# Fitting a helical minibinder to a DUF7666 domain

The binding site on this DUF7666 domain-containing protein from Eubacteriales poses a problem of mixed chemistry. Methionines, aliphatic side chains and aromatic rings lie among lysines, arginines and glutamates, so a binder has to cover nonpolar surface while leaving the charges either paired or in water. All the structures here are models, and every effect on binding is computed from them rather than measured.

The target sequence: MRNVAAPVLYGKAEMPWTGIFSLSAVTKKKMETGSKKAVWERGYMKIAYKAFRPDLSCQAGGSTYQYQLQKWNEIKEAKCRETGFHCAEDPLDCLSYYPVWEQAVYYMVAADGDIDEDACDSKIACTRLRLLKKMTKEAYIYVALVYMVQHPTRNWNANVKRERAVADRNQMAVSRGKNPTAKGGLGAVLGLAREAPDGCGITEIAVCVVDGKRYLPDVYYDVNGNEVLI

The starting binder, 82 residues long: DEDEIREELKEVIEEAEDDEDPEEAIEELIEKHAEDPDEIFDVILDEKMLRRLRKLGINVKLFSLMWTALQRFILREAEEEE

Predicted complex (target, then binder):
Amino acid sequence: MRNVAAPVLYGKAEMPWTGIFSLSAVTKKKMETGSKKAVWERGYMKIAYKAFRPDLSCQAGGSTYQYQLQKWNEIKEAKCRETGFHCAEDPLDCLSYYPVWEQAVYYMVAADGDIDEDACDSKIACTRLRLLKKMTKEAYIYVALVYMVQHPTRNWNANVKRERAVADRNQMAVSRGKNPTAKGGLGAVLGLAREAPDGCGITEIAVCVVDGKRYLPDVYYDVNGNEVLI
Amino acid sequence: DEDEIREELKEVIEEAEDDEDPEEAIEELIEKHAEDPDEIFDVILDEKMLRRLRKLGINVKLFSLMWTALQRFILREAEEEE
């Protein structure tokens, strides 16, 4: 593991981010830890996802930031699309940076410190970021489906297809709808999310790994894991 | 021990079917086995386990609560680490 001094990322922000961000974040950190009923829960530290180069670097503007494992990475200022560490609550929002899964490493991260969010999508900029868990394709699609369950009315990521989705070998497909189906090549991971008949939320999810055994290449499956002839 | 976690998770699911409050039971299970959250994470995301949960009639809402409890634990551990 390489430990290199990380550069501070800067953007176009006009002012240093100091003390202006939510008092809620500070209050959350100091909450009630004396008993099991005291819980560090709300609103400030968030689970999110981020794609990295395999060496855990990212490029931002004219500089490269080297992330370190097993510690908080910190910078001074965060503003969406400008400065700070950028991640997304929707795992699928991270897929746009690399053409295929194998070209990057994907992590579940904790976002903390001063957090800036865009109300239009799941993207976050933050000043403190910690890499929590390296994600497999299967786990990544599961958490993408859970995001849908928990936020069923938010805008769909472009990778989510209505009713029917197809994945290349070793890649991913996500289908959402009333009777969602998906297929893929060998090694693909298929995510399925069934909407309620009245359109109010997600009622079932499933993940199918096309392994050539339980789930076969180029065969459509539904949320029950049953083959569907189309 | 994944088998032990799976067996205890089945008991929690059965209590939820009896109209018990599953959130506290899920949090207790996570806390009991918390020395390695990766193990619990792997059990919960196991396709065989998810199929069993669906056969037992557990809906997506209960699964979402299980995931939320796990995330709360993971965040708490991350904050407490030096």
């Amino acid at each position: 593991m390489r430990n290199v001094a990380a550069p501070v990322l800067y953007g176009k922000a006009e002012m240093p981010w100091t003390g202006i961000f939510s008092l809620s974040a500070v209050t959350k950190k100091k909450m009630e830890t004396g008993s099991k009923k005291a819980v560090w829960e709300r609103g400030y530290m968030k689970i999110a996802y981020k794609a990295f180069r395999p060496d855990l670097s990212c490029q931002a503007g004219g500089s490269t930031y080297q992330y370190q494992l097993q510690k908080w990475n910190e910078i001074k200022e965060a503003k969406c699309r400008e400065t700070g560490f950028h991640c997304a609550e929707d795992p699928l929002d991270c897929l746009s940076y690399y053409p295929v899964w194998e070209q990057a490493v994907y992590y579940m991260v904790a976002a903390d410190g001063d957090i800036d969010e865009d109300a239009c999508d799941s993207k976050i900029a933050c000043t403190r970021l910690r890499l929590l868990k390296k994600m497999t394709k299967e786990a990544y699609i599961y958490v993408a489906l859970v995001y849908m369950v928990q936020h069923p009315t938010r805008n769909w990521n472009a990778n989510v297809k209505r009713e029917r989705a197809v994945a290349d070998r070793n890649q991913m497909a996500v289908s959402r709808g009333k009777n969602p189906t998906a297929k893929g090549g060998l090694g693909a991971v298929l995510g399925l999310a069934r909407e309620a008949p009245d359109g109010c939320g997600i009622t079932e999810i499933a993940v199918c790994v096309v392994d050539g055994k339980r789930y076969l290449p180029d065969v459509y499956y539904d949320v029950n894991g049953n083959e569907v002839l189309i | 021990d994944e088998d032990e976690i799976r067996e205890e998770l089945k008991e929690v699911i059965e209590e939820a079917e009896d109209d018990e409050d599953p959130e506290e039971a899920i949090e207790e299970l996570i806390e009991k086995h918390a020395e390695d959250p990766d193990e619990i994470f792997d059990v919960i995301l196991d396709e065989k386990m998810l199929r069993r949960l669906r056969k037992l009639g557990i809906n997506v809402k209960l699964f979402s609560l299980m995931w939320t409890a796990l995330q709360r634990f993971i965040l708490r551990e991350a904050e407490e680490e030096e």

The binder meets the target mainly through helices 3, 4 and 5. Each step makes substitutions in the parent sequence, meaning the best design so far, and is judged against it.

## Helices 4 and 5

Step 1 combines E47R and V60P. Binder E47 hydrogen-bonds to target Y215, while V60, early in helix 5, rests against target V149, T203 and E204. The pair is predicted to hurt binding, and the parent sequence stays. No reliable complex emerges, so we cannot tell whether the charge reversal or proline's constraint on the backbone is responsible.

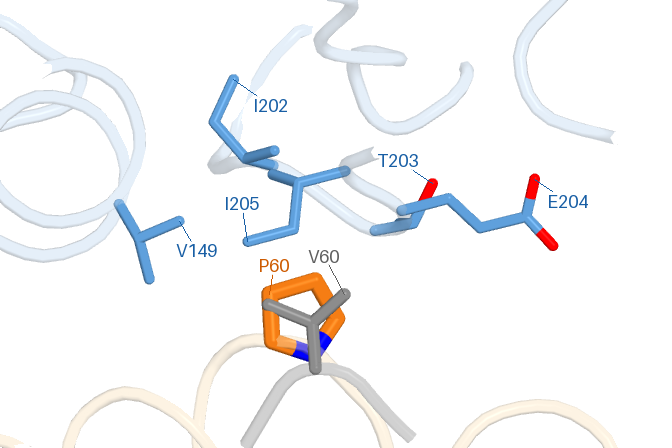
V60P near target V149, T203 and E204, with the old side chain in gray, the new one in orange and target residues in blue. Throughout, dashed lines are the polar contacts of just the one model drawn; the discussion ignores those that don't recur across predictions.

Step 2 makes R72L and L75I in helix 5. Binder R72 has no persistent partner, whereas L75 lies against target M45 and I47. If both are applied, binding is expected to go down. The binder again cannot be placed with confidence; isoleucine's β-branch may fit poorly, but there are no contacts to confirm that.

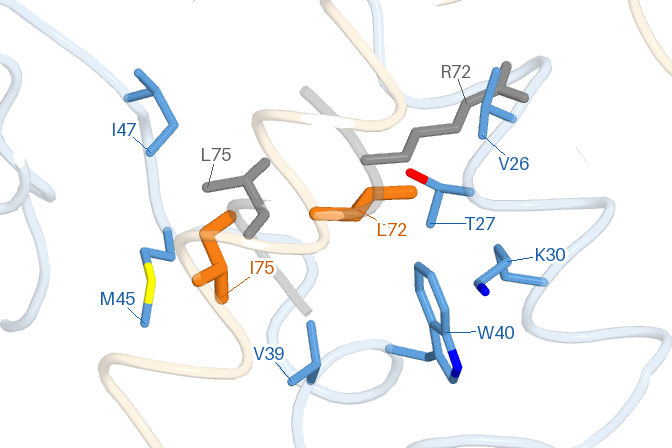
L75I and R72L, with target residues including W40, M45 and I47.

Step 3 tries A78L and E79I. Binder A78 only grazes target W72, R130 and L132, and E79 leans on target M45. With these in place, the target is engaged better in the model, and this becomes the parent sequence. In a shifted pose, L78 nestles among target M45, W72, R130 and L132, while I79 touches target W40 and M45. Leucine plausibly fills space that alanine leaves empty, although either substitution could contribute.

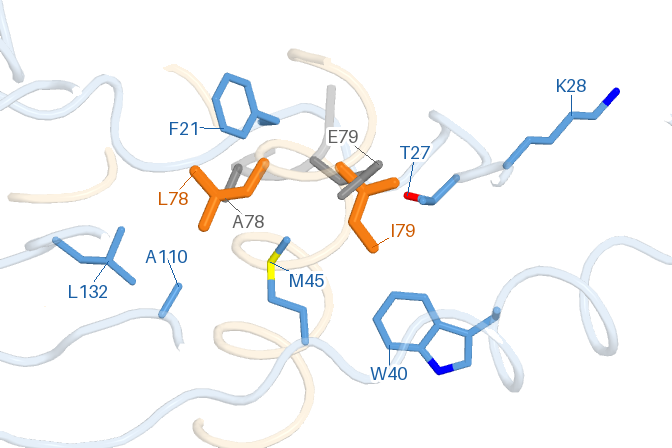
A78L and E79I near target W40, M45 and L132, with the old binder superposed on the new pose.

Step 4 is R54K, in helix 4, where the arginine hydrogen-bonds to the backbone of target V223. It helps predicted binding and is carried forward. Lysine keeps both the charge and that bond, so the local contacts do not explain the gain. The benefit may come from an accompanying shift in pose, which lets binder D38 hydrogen-bond to target W17.

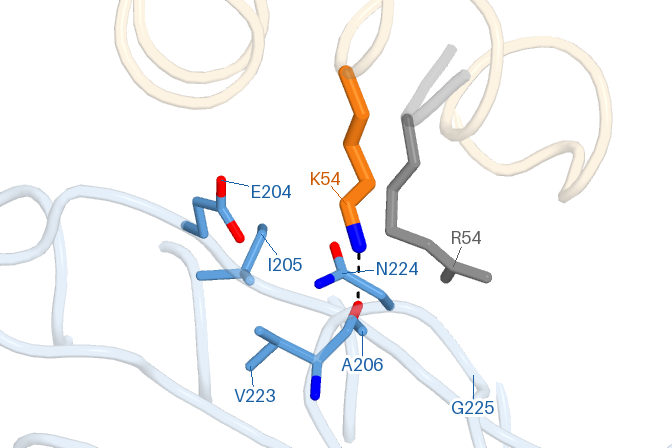
R54K beside target E204, I205 and V223.

Step 5 pairs E31I with L75F. Binder E31, in helix 2, just brushes target M31, and L75 sits on target M45 and I47. With this pair applied, computed binding falls sharply. I31 finds no lasting contact, F75 trades target I47 for W40, and binder P37 and D38 lose target W17. The ring may be too bulky for the leucine's place, though its effect is not separated from that of E31I.

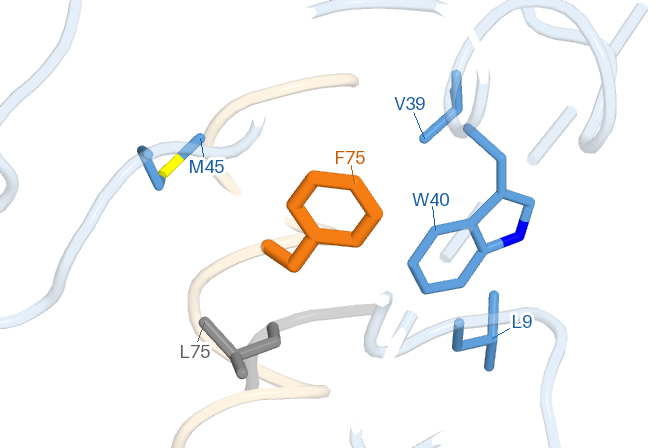
L75F near target V39, W40 and M45, with the old binder overlaid on the new pose.

## Helix 3 and the C-terminal end

Step 6 introduces D38Y and E82W. Binder D38 touches target P16, hydrogen-bonds to W17 and forms a salt bridge with K133; binder E82 hydrogen-bonds to target W72 and pairs with R128. The variant is predicted to engage the target less well than the parent sequence. Y38 now lies against target K133, and W82 against target M31 and R128. Aromatic packing seems a poor exchange for the polar bonds in at least one of these places.

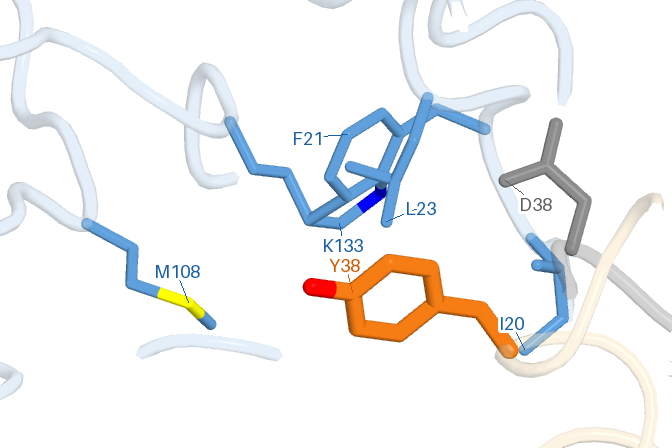
D38Y near target F21, M108 and K133, with the old binder superposed on the new pose.

Step 7 makes L78V alone, shortening the side chain that sits among target M45, W72, R130 and L132. This hurts modelled binding. Valine retains target M45 and W72 but loses R130 and L132, and helix 3 gives up contacts with target W17. Reach probably matters at this position.

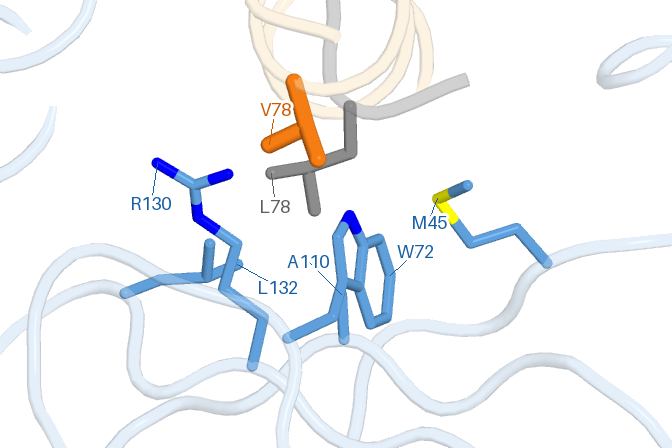
L78V among target M45, W72, R130 and L132.

Step 8 takes D38Y by itself, removing the aspartate that bonds to target W17 and K133. Predicted binding stays about flat, and the parent sequence is retained. Y38 packs against target L132 and K133, while binder D42 takes over the salt bridge, perhaps offsetting lost contacts with target W17. That points to E82W as the likelier liability in step 6.

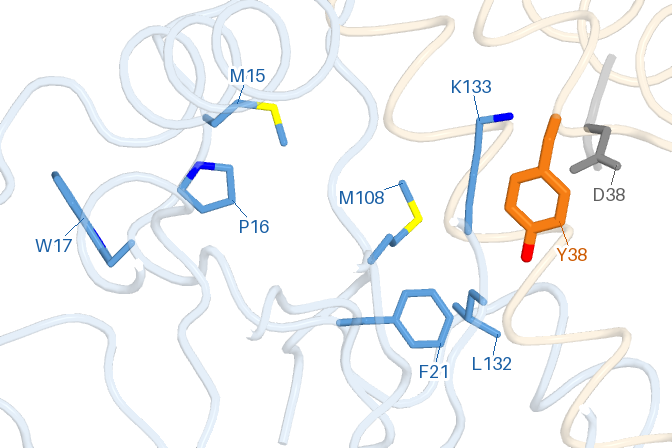
D38Y with target P16, W17, L132 and K133.

Step 9 tries L78Y, again at the leucine surrounded by target M45, W72, R130 and L132. With tyrosine there, the target is engaged far worse in the prediction. The binder adopts a different pose, with Y78 touching only target R130 and L132. Taken with valine, this suggests a pocket with a narrow tolerance for size.

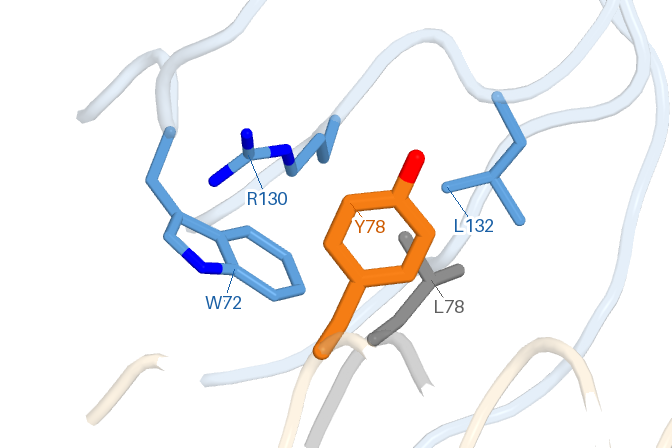
L78Y near target W72, R130 and L132, with the old binder overlaid on the new pose.

## Helix 3 and the approach to helix 5

Step 10 combines P37L and N59S. Binder P37 contacts target W17 and F21, and N59, in a loop, skims target I205. Together they help computed binding, and both enter the parent sequence. L37 lies against target W17, while S59 has no regular partner. Elsewhere, binder L45 gains target V143 and binder K54 gains target E204, although binder F63 loses packing. Leucine may suit the indole surface better than proline, but the credit cannot be divided.

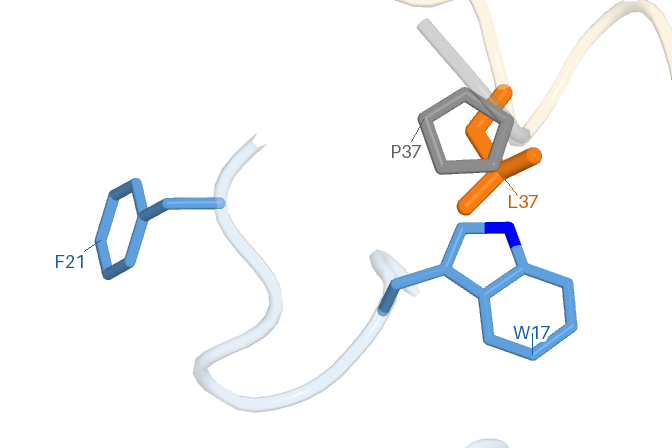
P37L beside target W17 and F21.

Step 11 makes V60F and E81M. Binder V60 rests on target V149, T203 and E204, and E81 forms a salt bridge with target R130. If these are applied, binding is expected to drop steeply. F60 adds target I205 to the valine's contacts, but M81 hardly reaches R130, and binder S64 loses its hydrogen bond to target Q150. Crowding by the ring and loss of the ion pair are both plausible causes.

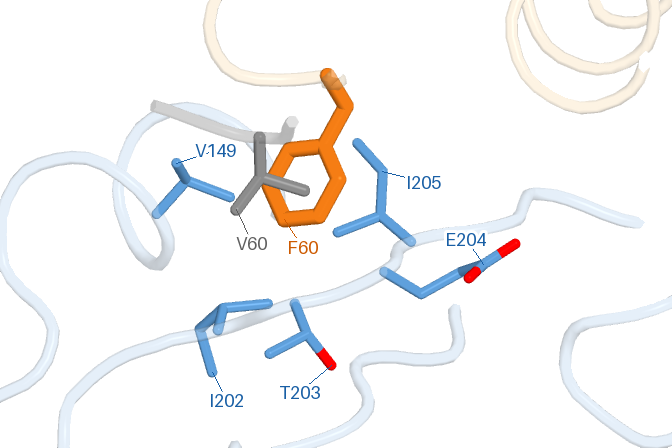
V60F among target V149, T203, E204 and I205.

Step 12 is L37S, replacing the leucine that covers target W17. Modelled engagement is weaker than for the parent sequence. Serine makes no sustained contact, and neighbouring D38 also lets go of target W17. This single substitution argues that nonpolar bulk at position 37 helps seat helix 3.

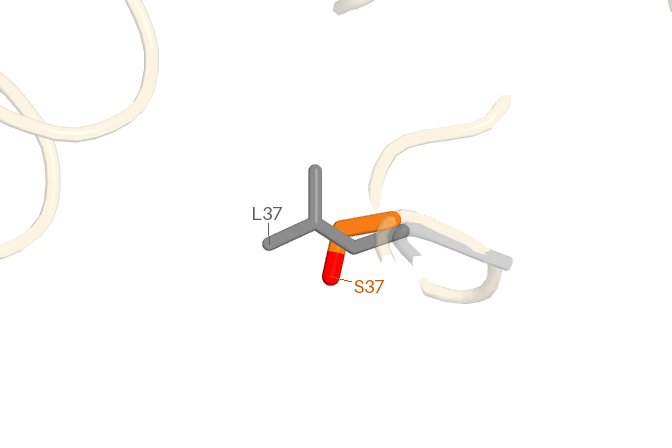
L37S, with the old binder superposed on the new pose and no target residue near enough to draw.

## Helix 4, its preceding loop and helix 5

Step 13 reverses two charges with R51E and E77K. Binder R51 sits near the similarly charged target R214, and E77 touches target L23. The combination hurts predicted binding. E51 does form a salt bridge with target R214, but K77 loses its contact and the pose shifts. An ion pair must pay for the water it displaces, so it may gain too little to cover the other changes.

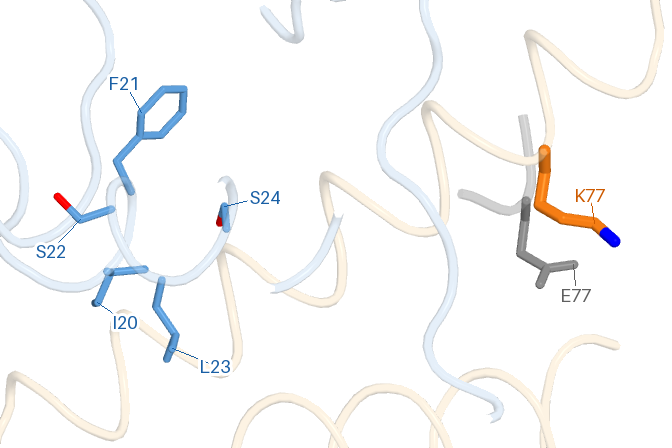
E77K beside the target stretch from I20 to S24.

Step 14 joins E47D to L78V. Binder E47 now has a backbone hydrogen bond with target E138 and packs against V207; L78 occupies its pocket by target W72. With both applied, computed binding goes down. D47 makes its backbone bond with target Y142 instead, and V78 touches target I20, M45 and W72 but again misses R130 and L132. Given step 7, valine alone could account for the loss.

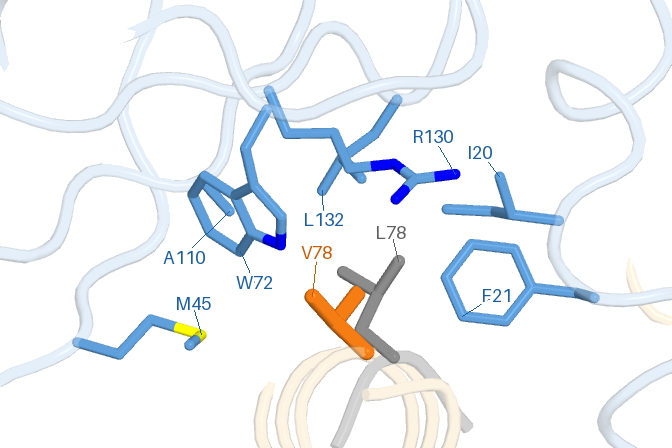
L78V with target I20, M45, W72, R130 and L132.

Step 15 pairs E47D with L45Q. Binder L45 lies on target Y142 and V143, and E47 meets target E138 and V207. The target is predicted to be engaged less well. Q45 contacts target A139 and Y142, D47 only grazes target V207 and Y215, and binder K54 loses its salt bridge to target E204. A polar amide on nonpolar surface and a shorter acid could each be costly.

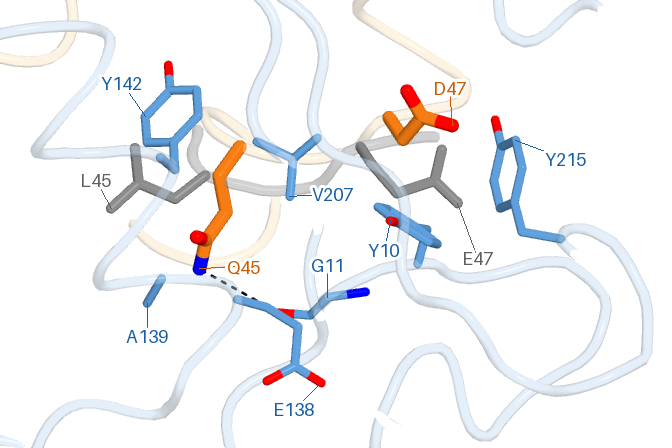
L45Q and E47D near target E138, A139, Y142, V207 and Y215.

## Along helices 5 and 3

Step 16 introduces S64R and E82R. Binder S64 hydrogen-bonds to target Q150, while E82 bonds to target W72 and R128, close to the acidic D112. The pair badly hurts predicted binding. No dependable pose is found, so any reason is conjecture: R64 may be too large, and R82 may repel target R128.

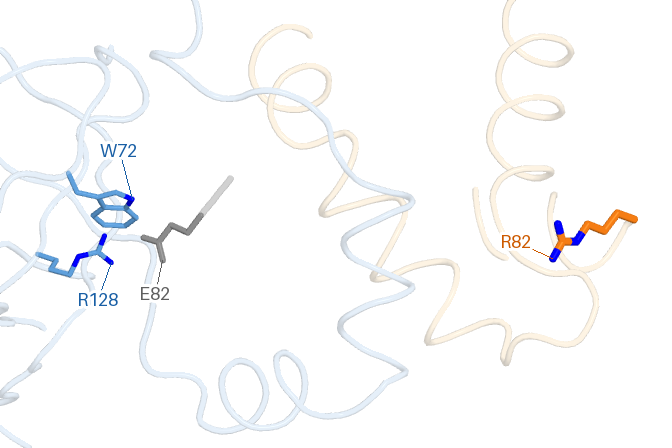
E82R near target W72 and R128, with the variant superposed on the earlier design's pose.

Step 17 makes L37R and L78I. Binder L37 covers target W17, and L78 contacts target M45, W72, R130 and L132. If both leucines are replaced, binding is expected to decline. R37 has no stable partner, binder D38 loses target W17, and I78 keeps the pocket except for R130. The loss at position 37 resembles that with serine, so isoleucine need not be to blame.

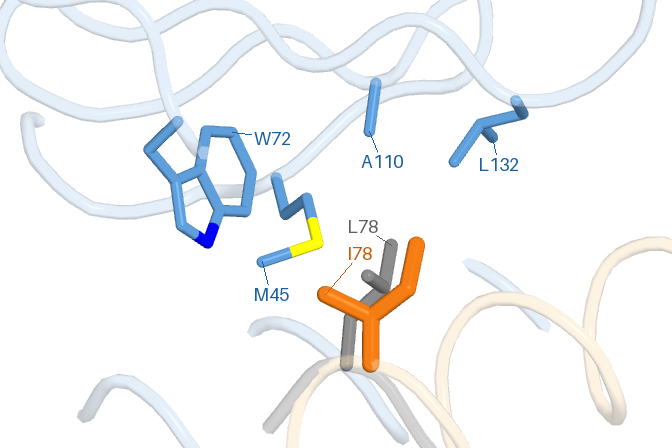
L78I among target M45, W72 and L132, with the old binder overlaid on the new pose.

Step 18 tries W67V and I79R. Binder W67 lies against target M108, V143 and V146, and I79 against target M45. With these in place, modelled engagement improves, and both are kept. V67 contacts target Y142 and V146, and R79 still rests on M45, presumably through its aliphatic stem. Binder D42 gains a salt bridge to target K133, and binder I74 reaches target L132. A smaller residue at 67 may let the helices settle, but neither substitution is tested alone.

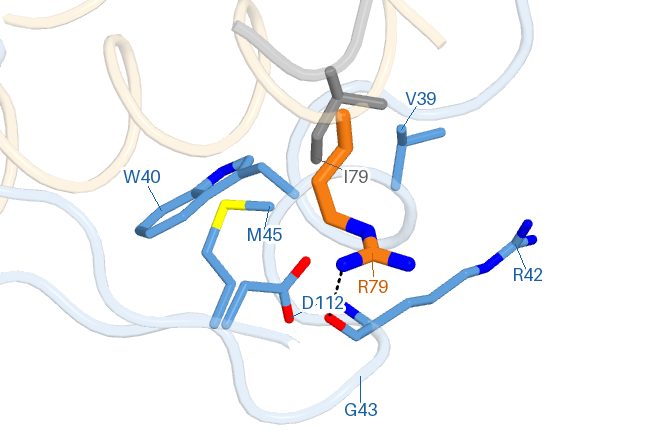
I79R near target W40, M45 and D112.

## The interface as a whole

The best design comes from step 18 and carries P37L, R54K, N59S, W67V, A78L and E79R. It is predicted to bind far better than the starting binder, with a confidently modelled interface.

Its sequence: DEDEIREELKEVIEEAEDDEDPEEAIEELIEKHAEDLDEIFDVILDEKMLRRLKKLGISVKLFSLMVTALQRFILRELREEE

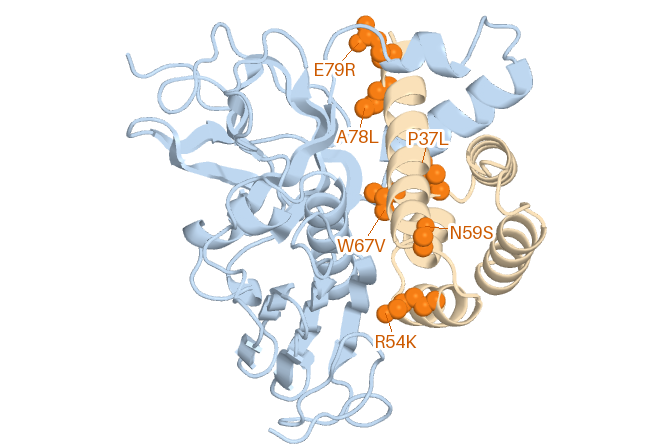
The whole final complex, with the target in pale blue, the binder in pale orange and side chains that differ from the start as orange spheres.

The predictions favor a nonpolar core of carefully sized side chains. The clearest cases are leucine at binder position 78, spanning target M45, W72, R130 and L132, and leucine at 37, against target W17. Binder L45, V60 and L75 extend that surface, though they are changed only in pairs, and F41 lies on target W17, M108 and M135 but is untested. Valine at 67 and arginine at 79 are favored together.

Around this core, the favored design keeps polar partners matched: binder E81 and E82 with target R130 and R128, binder D38 and D42 with target K133, binder S64 and T68 with target Q150, and binder K54 with target E204 and nearby backbone. The models argue against valine or tyrosine at 78 and serine at 37. More tentatively, because the evidence comes from paired substitutions, they discourage phenylalanine at 60 or 75, aspartate at 47, and removal of the acids at 81 and 82.